# Side-chain changes in a minibinder against a Malikia spinosa thioesterase

The target is a thioesterase from Malikia spinosa.

Target sequence: MPRLQFQPAARYAFATEMPIEPGQINEGGHLDNVQLLALVSVARTRFFTWLGYSVLDVAGHAFFVADQAVQYRSEGQPGEVLRIEMTPADLNPKGFDLMFRVSAAQSGREVALGKIGLVCVDMVSRKPSPMPEAFSQRLCAD

Starting binder: GLIRLIALFKDASDGTVYIVNIPVEEELYDKAKAFAEKLLEEGDFEKARELAFKGAELTPEDLQ

Predicted structure:
Amino acid sequence: MPRLQFQPAARYAFATEMPIEPGQINEGGHLDNVQLLALVSVARTRFFTWLGYSVLDVAGHAFFVADQAVQYRSEGQPGEVLRIEMTPADLNPKGFDLMFRVSAAQSGREVALGKIGLVCVDMVSRKPSPMPEAFSQRLCAD
Amino acid sequence: GLIRLIALFKDASDGTVYIVNIPVEEELYDKAKAFAEKLLEEGDFEKARELAFKGAELTPEDLQ
């Protein structure tokens, strides 16, 4: 397997906070790894809203997750509030990577680093399509 | 219709988890699954990612 050299972004354009809920804790007493990705998914929705769009409606297009990469750096603990920072990167005509960093908001302790590969899909044809120009410009504005 | 093939890679050296979602036409599913298993064995995450970005445009030639 080619080794991914995973580096955090120099800055993150967007941040949101979400508490860890008791139902998201696994048998080992910490945030379940799959539940972390579910929280990142919520953060992605908030990112699109912050840009002025929704994940399923960008001028007749939607963005679907093609891939994800995540490094789990430490365990989220019961009672912690997660800070999830996001920024777009590696734009191409049909999509982009959404870089993310997850930390414990109270302590600043790094919990996870990762990225989400997003593909733009024309909802009429249901095929990958070029991103609307206005959206591409908005991604670069911050 | 489209069937979603999900491939998960885990890099034991640094704990990175890679998740790739490859939508394929139903008639290509068996071929895509065999090809994805080959990519998992070879650790070729970038090739798997390319397939995911093609989605419904995947052809038998892409799976060789």
């Amino acid at each position: 397997m080619p080794r991914l050299q995973f580096q955090p972004a120099a800055r993150y354009a967007f941040a949101t906070e979400m508490p860890i809920e008791p139902g998201q804790i696994n048998e080992g007493g910490h945030l379940d790894n799959v539940q972390l990705l579910a929280l990142v998914s919520v953060a992605r929705t908030r990112f699109f809203t912050w840009l002025g769009y929704s994940v399923l409606d960008v001028a007749g297009h939607a963005f679907f997750v093609a891939d994800q990469a995540v490094q789990y750096r430490s365990e989220g603990q019961p009672g912690e509030v997660l800070r999830i920072e996001m920024t777009p990167a590696d734009l191409n005509p049909k999509g982009f990577d959404l870089m993310f960093r997850v930390s414990a908001a109270q302590s600043g302790r790094e919990v996870a680093l990762g990225k989400i590969g997003l593909v733009c899909v024309d909802m009429v044809s249901r095929k990958p399509s070029p991103m609307p120009e206005a959206f591409s410009q908005r991604l670069c504005a911050d | 219709g489209l069937i979603r093939l999900i491939a998960l890679f885990k890099d034991a050296s640094d704990g990175t988890v890679y998740i790739v979602n490859i939508p394929v036409e139903e008639e290509l599913y068996d071929k895509a699954k065999a090809f994805a298993e080959k990519l998992l064995e070879e650790g070729d995450f970038e090739k798997a990612r390319e397939l995911a970005f093609k989605g419904a445009e995947l052809t038998p030639e892409d799976l060789q």

All structures described here, and all gains and losses in binding, are computational estimates rather than measurements.

## Trial 1

The binder edits S13→K, T16→I, P23→W and E25→A are expected to enhance affinity greatly. On the second strand, I16 gives up threonine's hydrogen bond to target Q71 but still rests against it, and also reaches target L4 and F6. W23 meets target F64, where proline had no lasting contact. Binder K13 and A25 form no stable contacts, so added hydrophobic burial is the likely benefit, although no edit is tested alone. This variant becomes the working design.

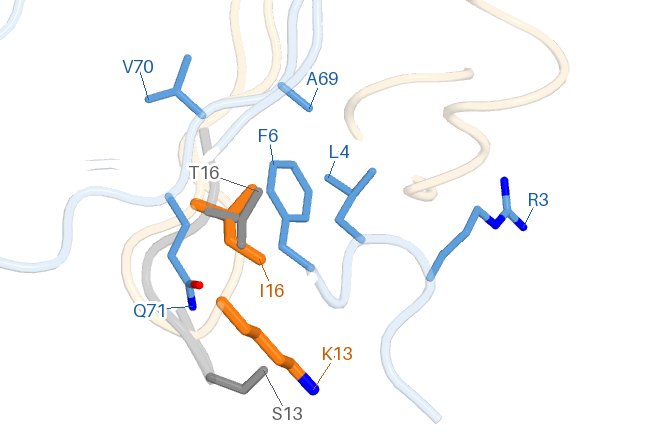
T16→I and S13→K near target R3, L4, F6 and Q71, with old side chains gray, new ones orange and target residues blue. These views use one predicted model apiece and draw its polar contacts as dashes; only those that persist from model to model count as bonds in the text.

## Trial 2

With Y18→E, D44→E, R49→K and E57→D, the design is far less likely to bind, by the model. In the working design, Y18 hydrogen-bonds to target D67, and R49, on the second helix, forms salt bridges with target D67 and D97. The variant cannot be placed reliably, but a glutamate facing this acidic patch may be repelled. The edits are dropped.

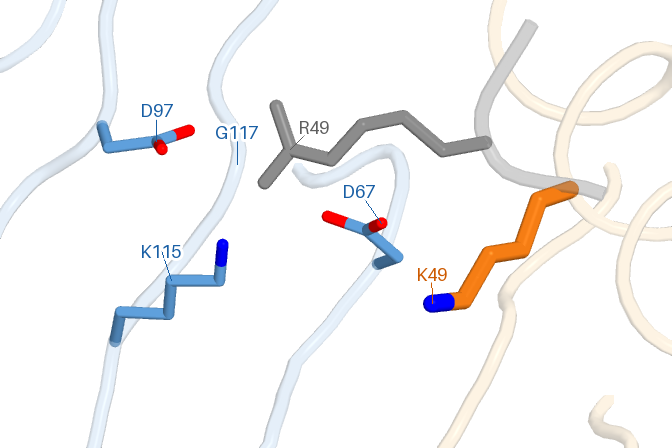
R49→K beside target D67, D97 and K115.

## Trial 3

D14→E, I19→A and A52→L are strongly disfavored by the calculation, which finds no dependable complex. Binder D14 and I19 originally make backbone hydrogen bonds, to target Q71 and Q68, which the replacements could in principle keep. Binder A52 lies against target A66, where leucine may not fit.

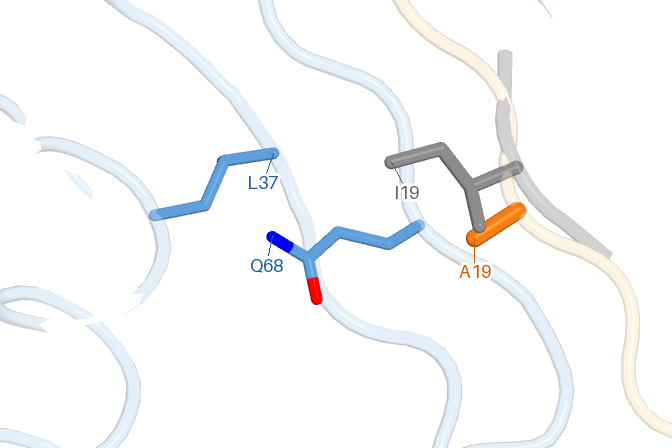
I19→A with target L37 and Q68.

## Trial 4

After Y18→F, V20→A and F53→L, the modelled interaction gets much weaker, and its geometry is uncertain. The edits remove the hydroxyl bonded to target D67, shorten a valine touching that aspartate, and replace the helix ring covering target A66 and G117 to V119. Any of these could matter.

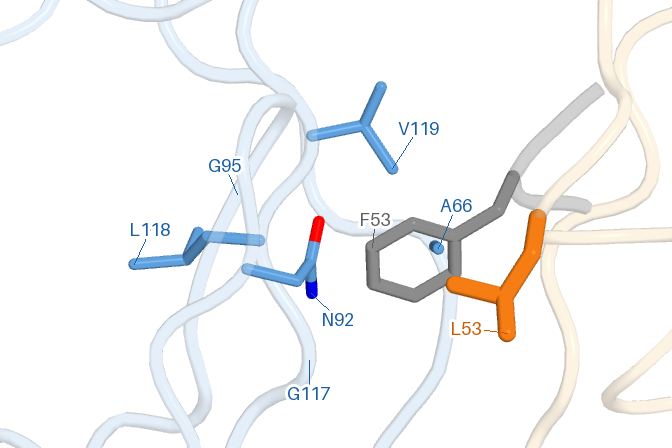
F53→L among target A66, G117, L118 and V119.

## Trial 5

The variant with I16→Q, R49→K and K54→P is predicted to bind far more weakly. No trustworthy pose emerges to explain this. Glutamine is more polar than the isoleucine lying against target L4 and F6, lysine may bridge the target aspartates less well, and proline may distort the second helix.

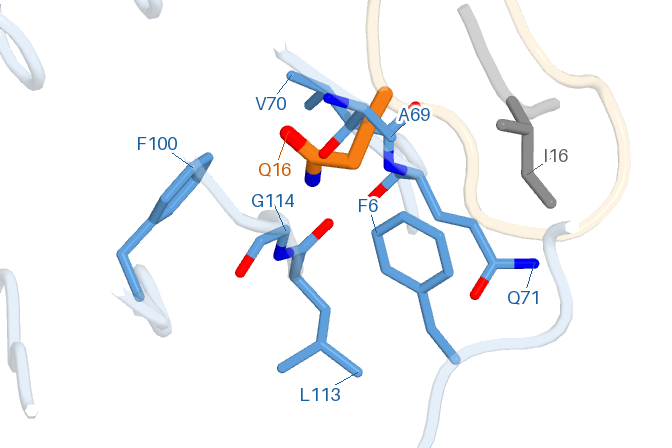
I16→Q, laid onto the earlier design's pose, near target F6, A69 and Q71.

## Trial 6

A12→R, D14→Q and K54→I are expected to reduce affinity sharply. Binder Q14 keeps the backbone bond to target Q71, while R12 and I54 find no steady partner. Elsewhere, binder V20 leaves target D67, and F53 leaves target G117 and L118. Contacts at the edited positions do not explain so large a loss.

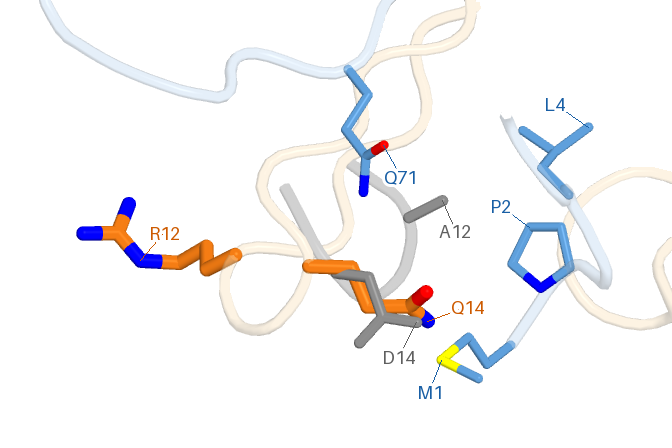
D14→Q and A12→R near target M1, L4 and Q71.

## Trial 7

The calculation heavily disfavors D14→F, V20→K and F45→M. Beforehand, these binder positions contact target Q71, D67 and L4, respectively. Lysine might seem to suit target D67, but the variant has no credible placement, and the cause remains unresolved.

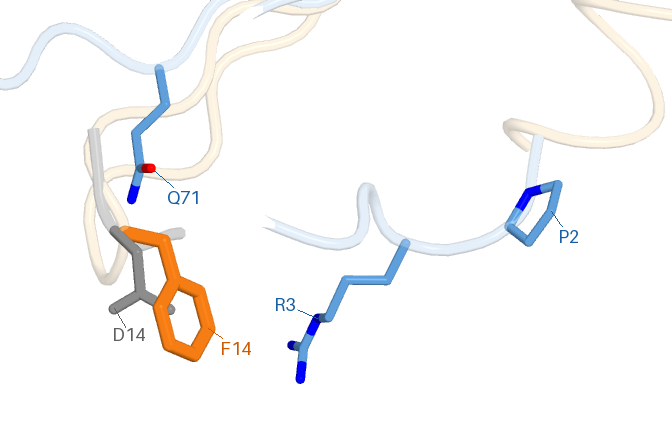
D14→F with target P2, R3 and Q71.

## Trial 8

With A7→T, D11→P and E57→D, the modelled interaction gets stronger. The shorter acid at loop position 57 trades a salt bridge with target K94 for one with target K127, which binder A56 now touches too. T7 and P11, on the first strand, have no steady target contact, so any contribution is presumably indirect. All three edits join the working design.

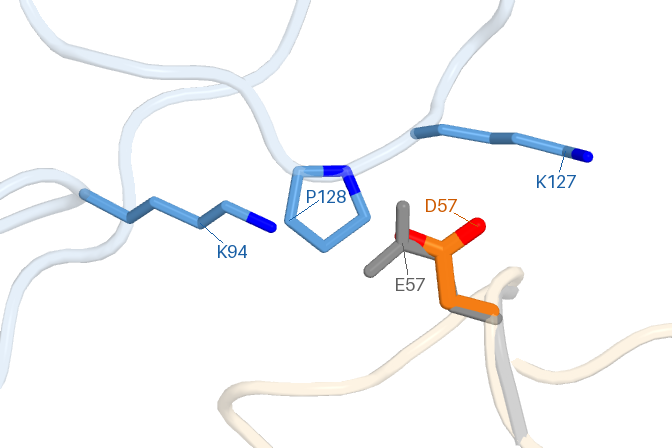
E57→D beside target K94, K127 and P128.

## Trial 9

A12→Y, G43→E and F45→L give a design predicted to bind more tightly. All three new side chains meet target M1. Y12 also settles against target L4, which alanine only grazed, and L45 retains phenylalanine's contact there. Fuller packing around the target's N-terminus plausibly accounts for the gain, and the edits are carried forward.

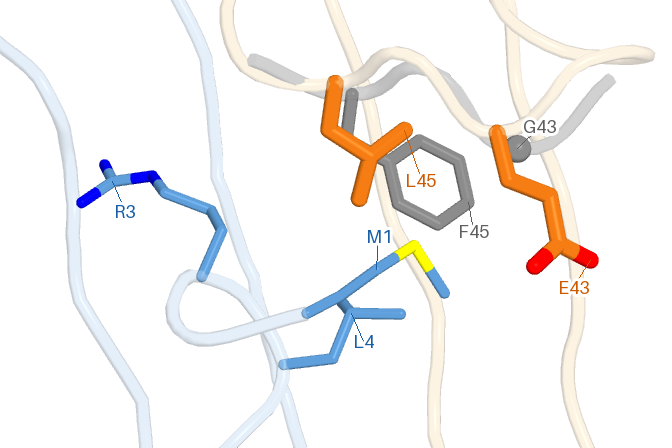
F45→L and G43→E near target M1, R3 and L4.

## Trial 10

Y18→R, R49→A and D57→N make binding much less likely, by the model. R18 pairs with target D67 but lacks tyrosine's broad packing across target R3, L4 and D67 to A69. The new salt bridge apparently cannot offset this along with the bridges lost at binder positions 49 and 57. The working design stands.

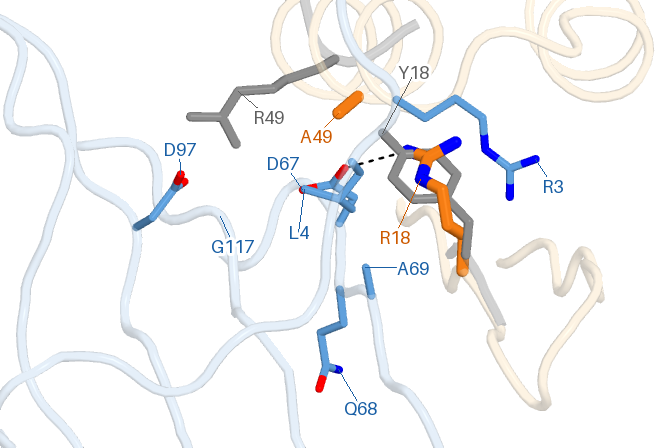
Y18→R and R49→A with target R3, D67 and D97.

## Trial 11

G15→A, Y18→I and D57→N are expected to reduce affinity substantially. A15 keeps its backbone bond to target Y72 and adds packing, but I18 only brushes target Q68 and A69, and neutral N57 loses the salt bridge to target K127. Hydrophobicity alone seems insufficient at position 18.

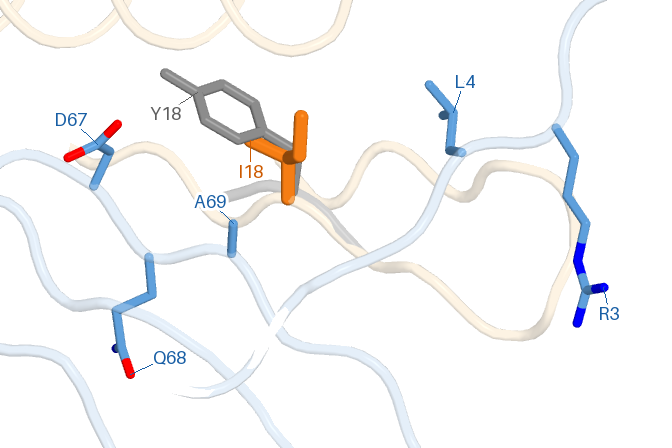
Y18→I near target L4, D67, Q68 and A69.

## Trial 12

The combination I19→L, N21→A, E46→K and K54→R is disfavored by the calculation. Strand pairing with target Q68 and A66 survives, but A21 cannot make asparagine's hydrogen bond to the backbone of target V65, and binder W23 slips off that residue. These losses may be responsible, since contacts at the two edited helix positions are unchanged.

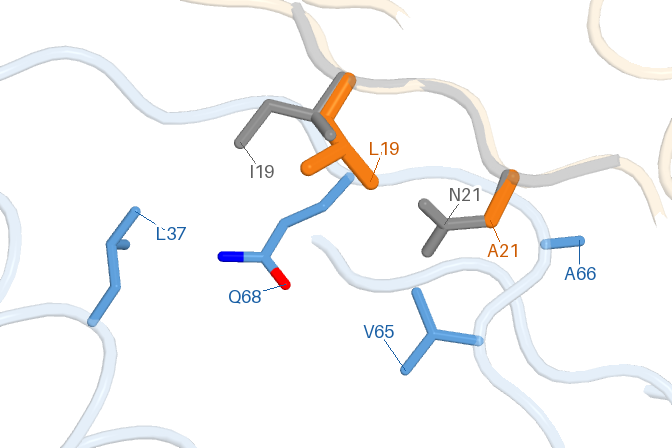
I19→L and N21→A beside target V65, A66 and Q68.

## Trial 13

Following I16→T, W23→G and D57→E, the modelled interaction weakens. T16 touches target F6 but not L4 or Q71, glycine leaves target F64 and V65 uncovered, and E57 meets target K127 without a salt bridge. This agrees with the interpretation of trials 1 and 8, without isolating any edit.

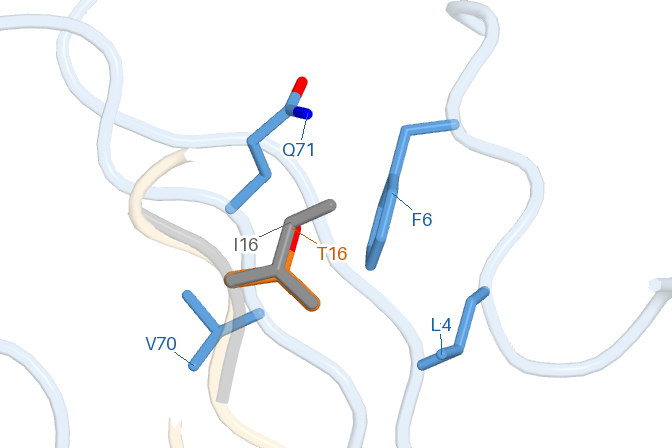
I16→T with target L4, F6 and Q71.

## Trial 14

A design carrying I3→D, A56→M and D57→W is predicted to bind much more weakly. The enlarged loop residues leave target K127, with M56 reaching target A66 and W57 reaching target V119, V121 and P128. Binder position 3 loses a glancing contact with target R126. The binder shifts and sheds contacts with target M1 and L4, suggesting that the added bulk costs more than it contributes.

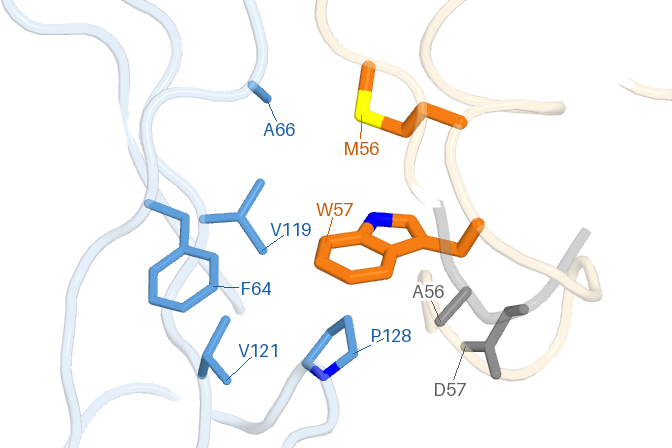
D57→W and A56→M near target A66, V119 and P128, with the old binder laid onto the new pose.

## Trial 15

I19→L, R49→E and K54→E weaken the modelled interaction markedly. L19 preserves strand pairing, and E54 loses only a marginal contact. E49 pairs with target K115 in place of D67 and D97, and the binder moves, taking Y12 and I16 off target L4. Charge reversal beside the aspartates is the likeliest cause.

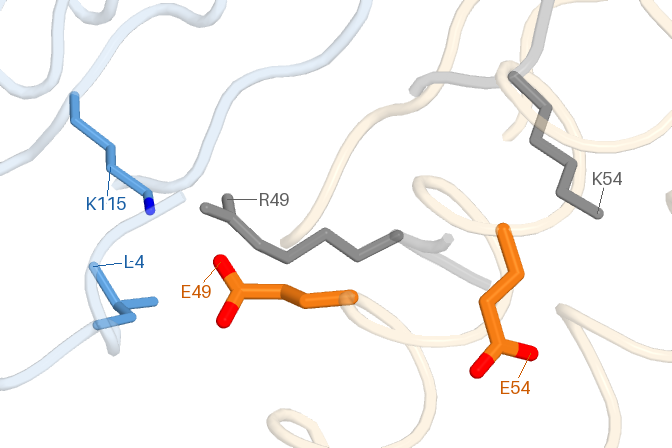
R49→E and K54→E with target L4 and K115, the old binder laid onto the new pose.

## Trial 16

Y18→S, R49→E and F53→Y are strongly disfavored by the calculation. S18 and E49 both find polar interactions with target R3, and Y53 hydrogen-bonds to target D67. However, the packing at position 18 disappears, Y53 leaves target L118 and V119, and E49 sits near the like charge of target D67. The new bonds appear not to compensate, and the edits are discarded.

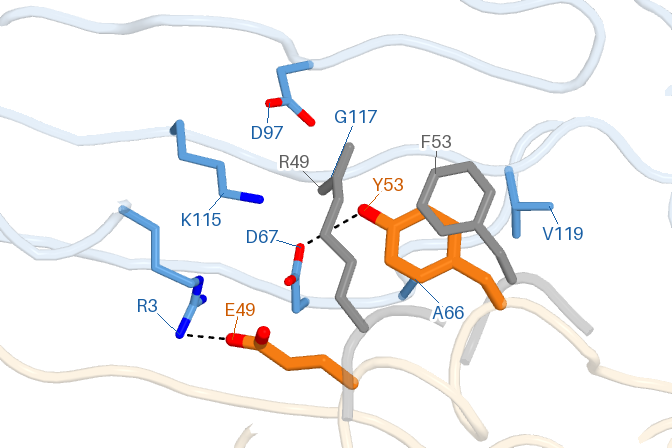
F53→Y and R49→E among target R3, A66, D67 and D97.

## The final design and what the predictions favor

The best design combines the edits of trials 1, 8 and 9. It has a confidently modelled interface and is predicted to bind far more tightly than the starting binder.

Final binder: GLIRLITLFKPYKDGIVYIVNIWVAEELYDKAKAFAEKLLEEEDLEKARELAFKGADLTPEDLQ

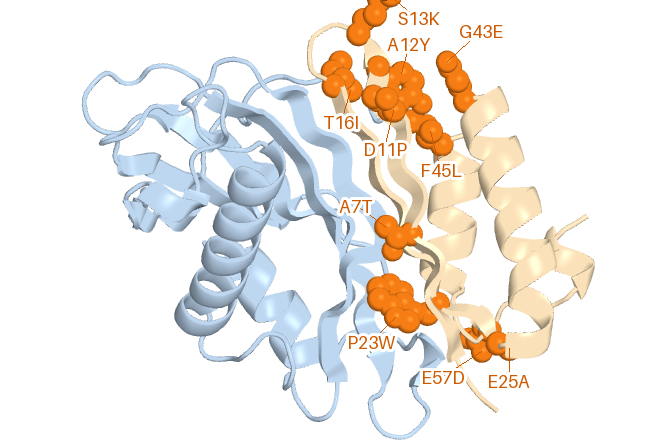
The final complex, with the target pale blue, the binder pale orange and side chains that differ from the start as orange spheres.

The predictions favor a binder whose residues 15 to 21 pair, backbone to backbone, with the target strand from A66 to Y72. Because edits always come in groups, the preferences of individual side chains are inferences. At the acidic patch, these are tyrosine at binder position 18, for packing and a hydrogen bond to target D67, and arginine at 49, bridging target D67 and D97. Every variant replacing either fares far worse in the calculation.

Around this centre, the model prefers hydrophobic cover: binder I16 on target L4 and F6, W23 on target F64 and V65, F53 on target A66, L118 and V119, and Y12 and L45 on target M1 and L4. It also favors binder N21 for the backbone of target V65, and a short acid at 57 for target K127. The predictions argue against acids at binder positions 18 and 49, added bulk at 52, 56 and 57, and trading broad aromatic packing for isolated polar bonds.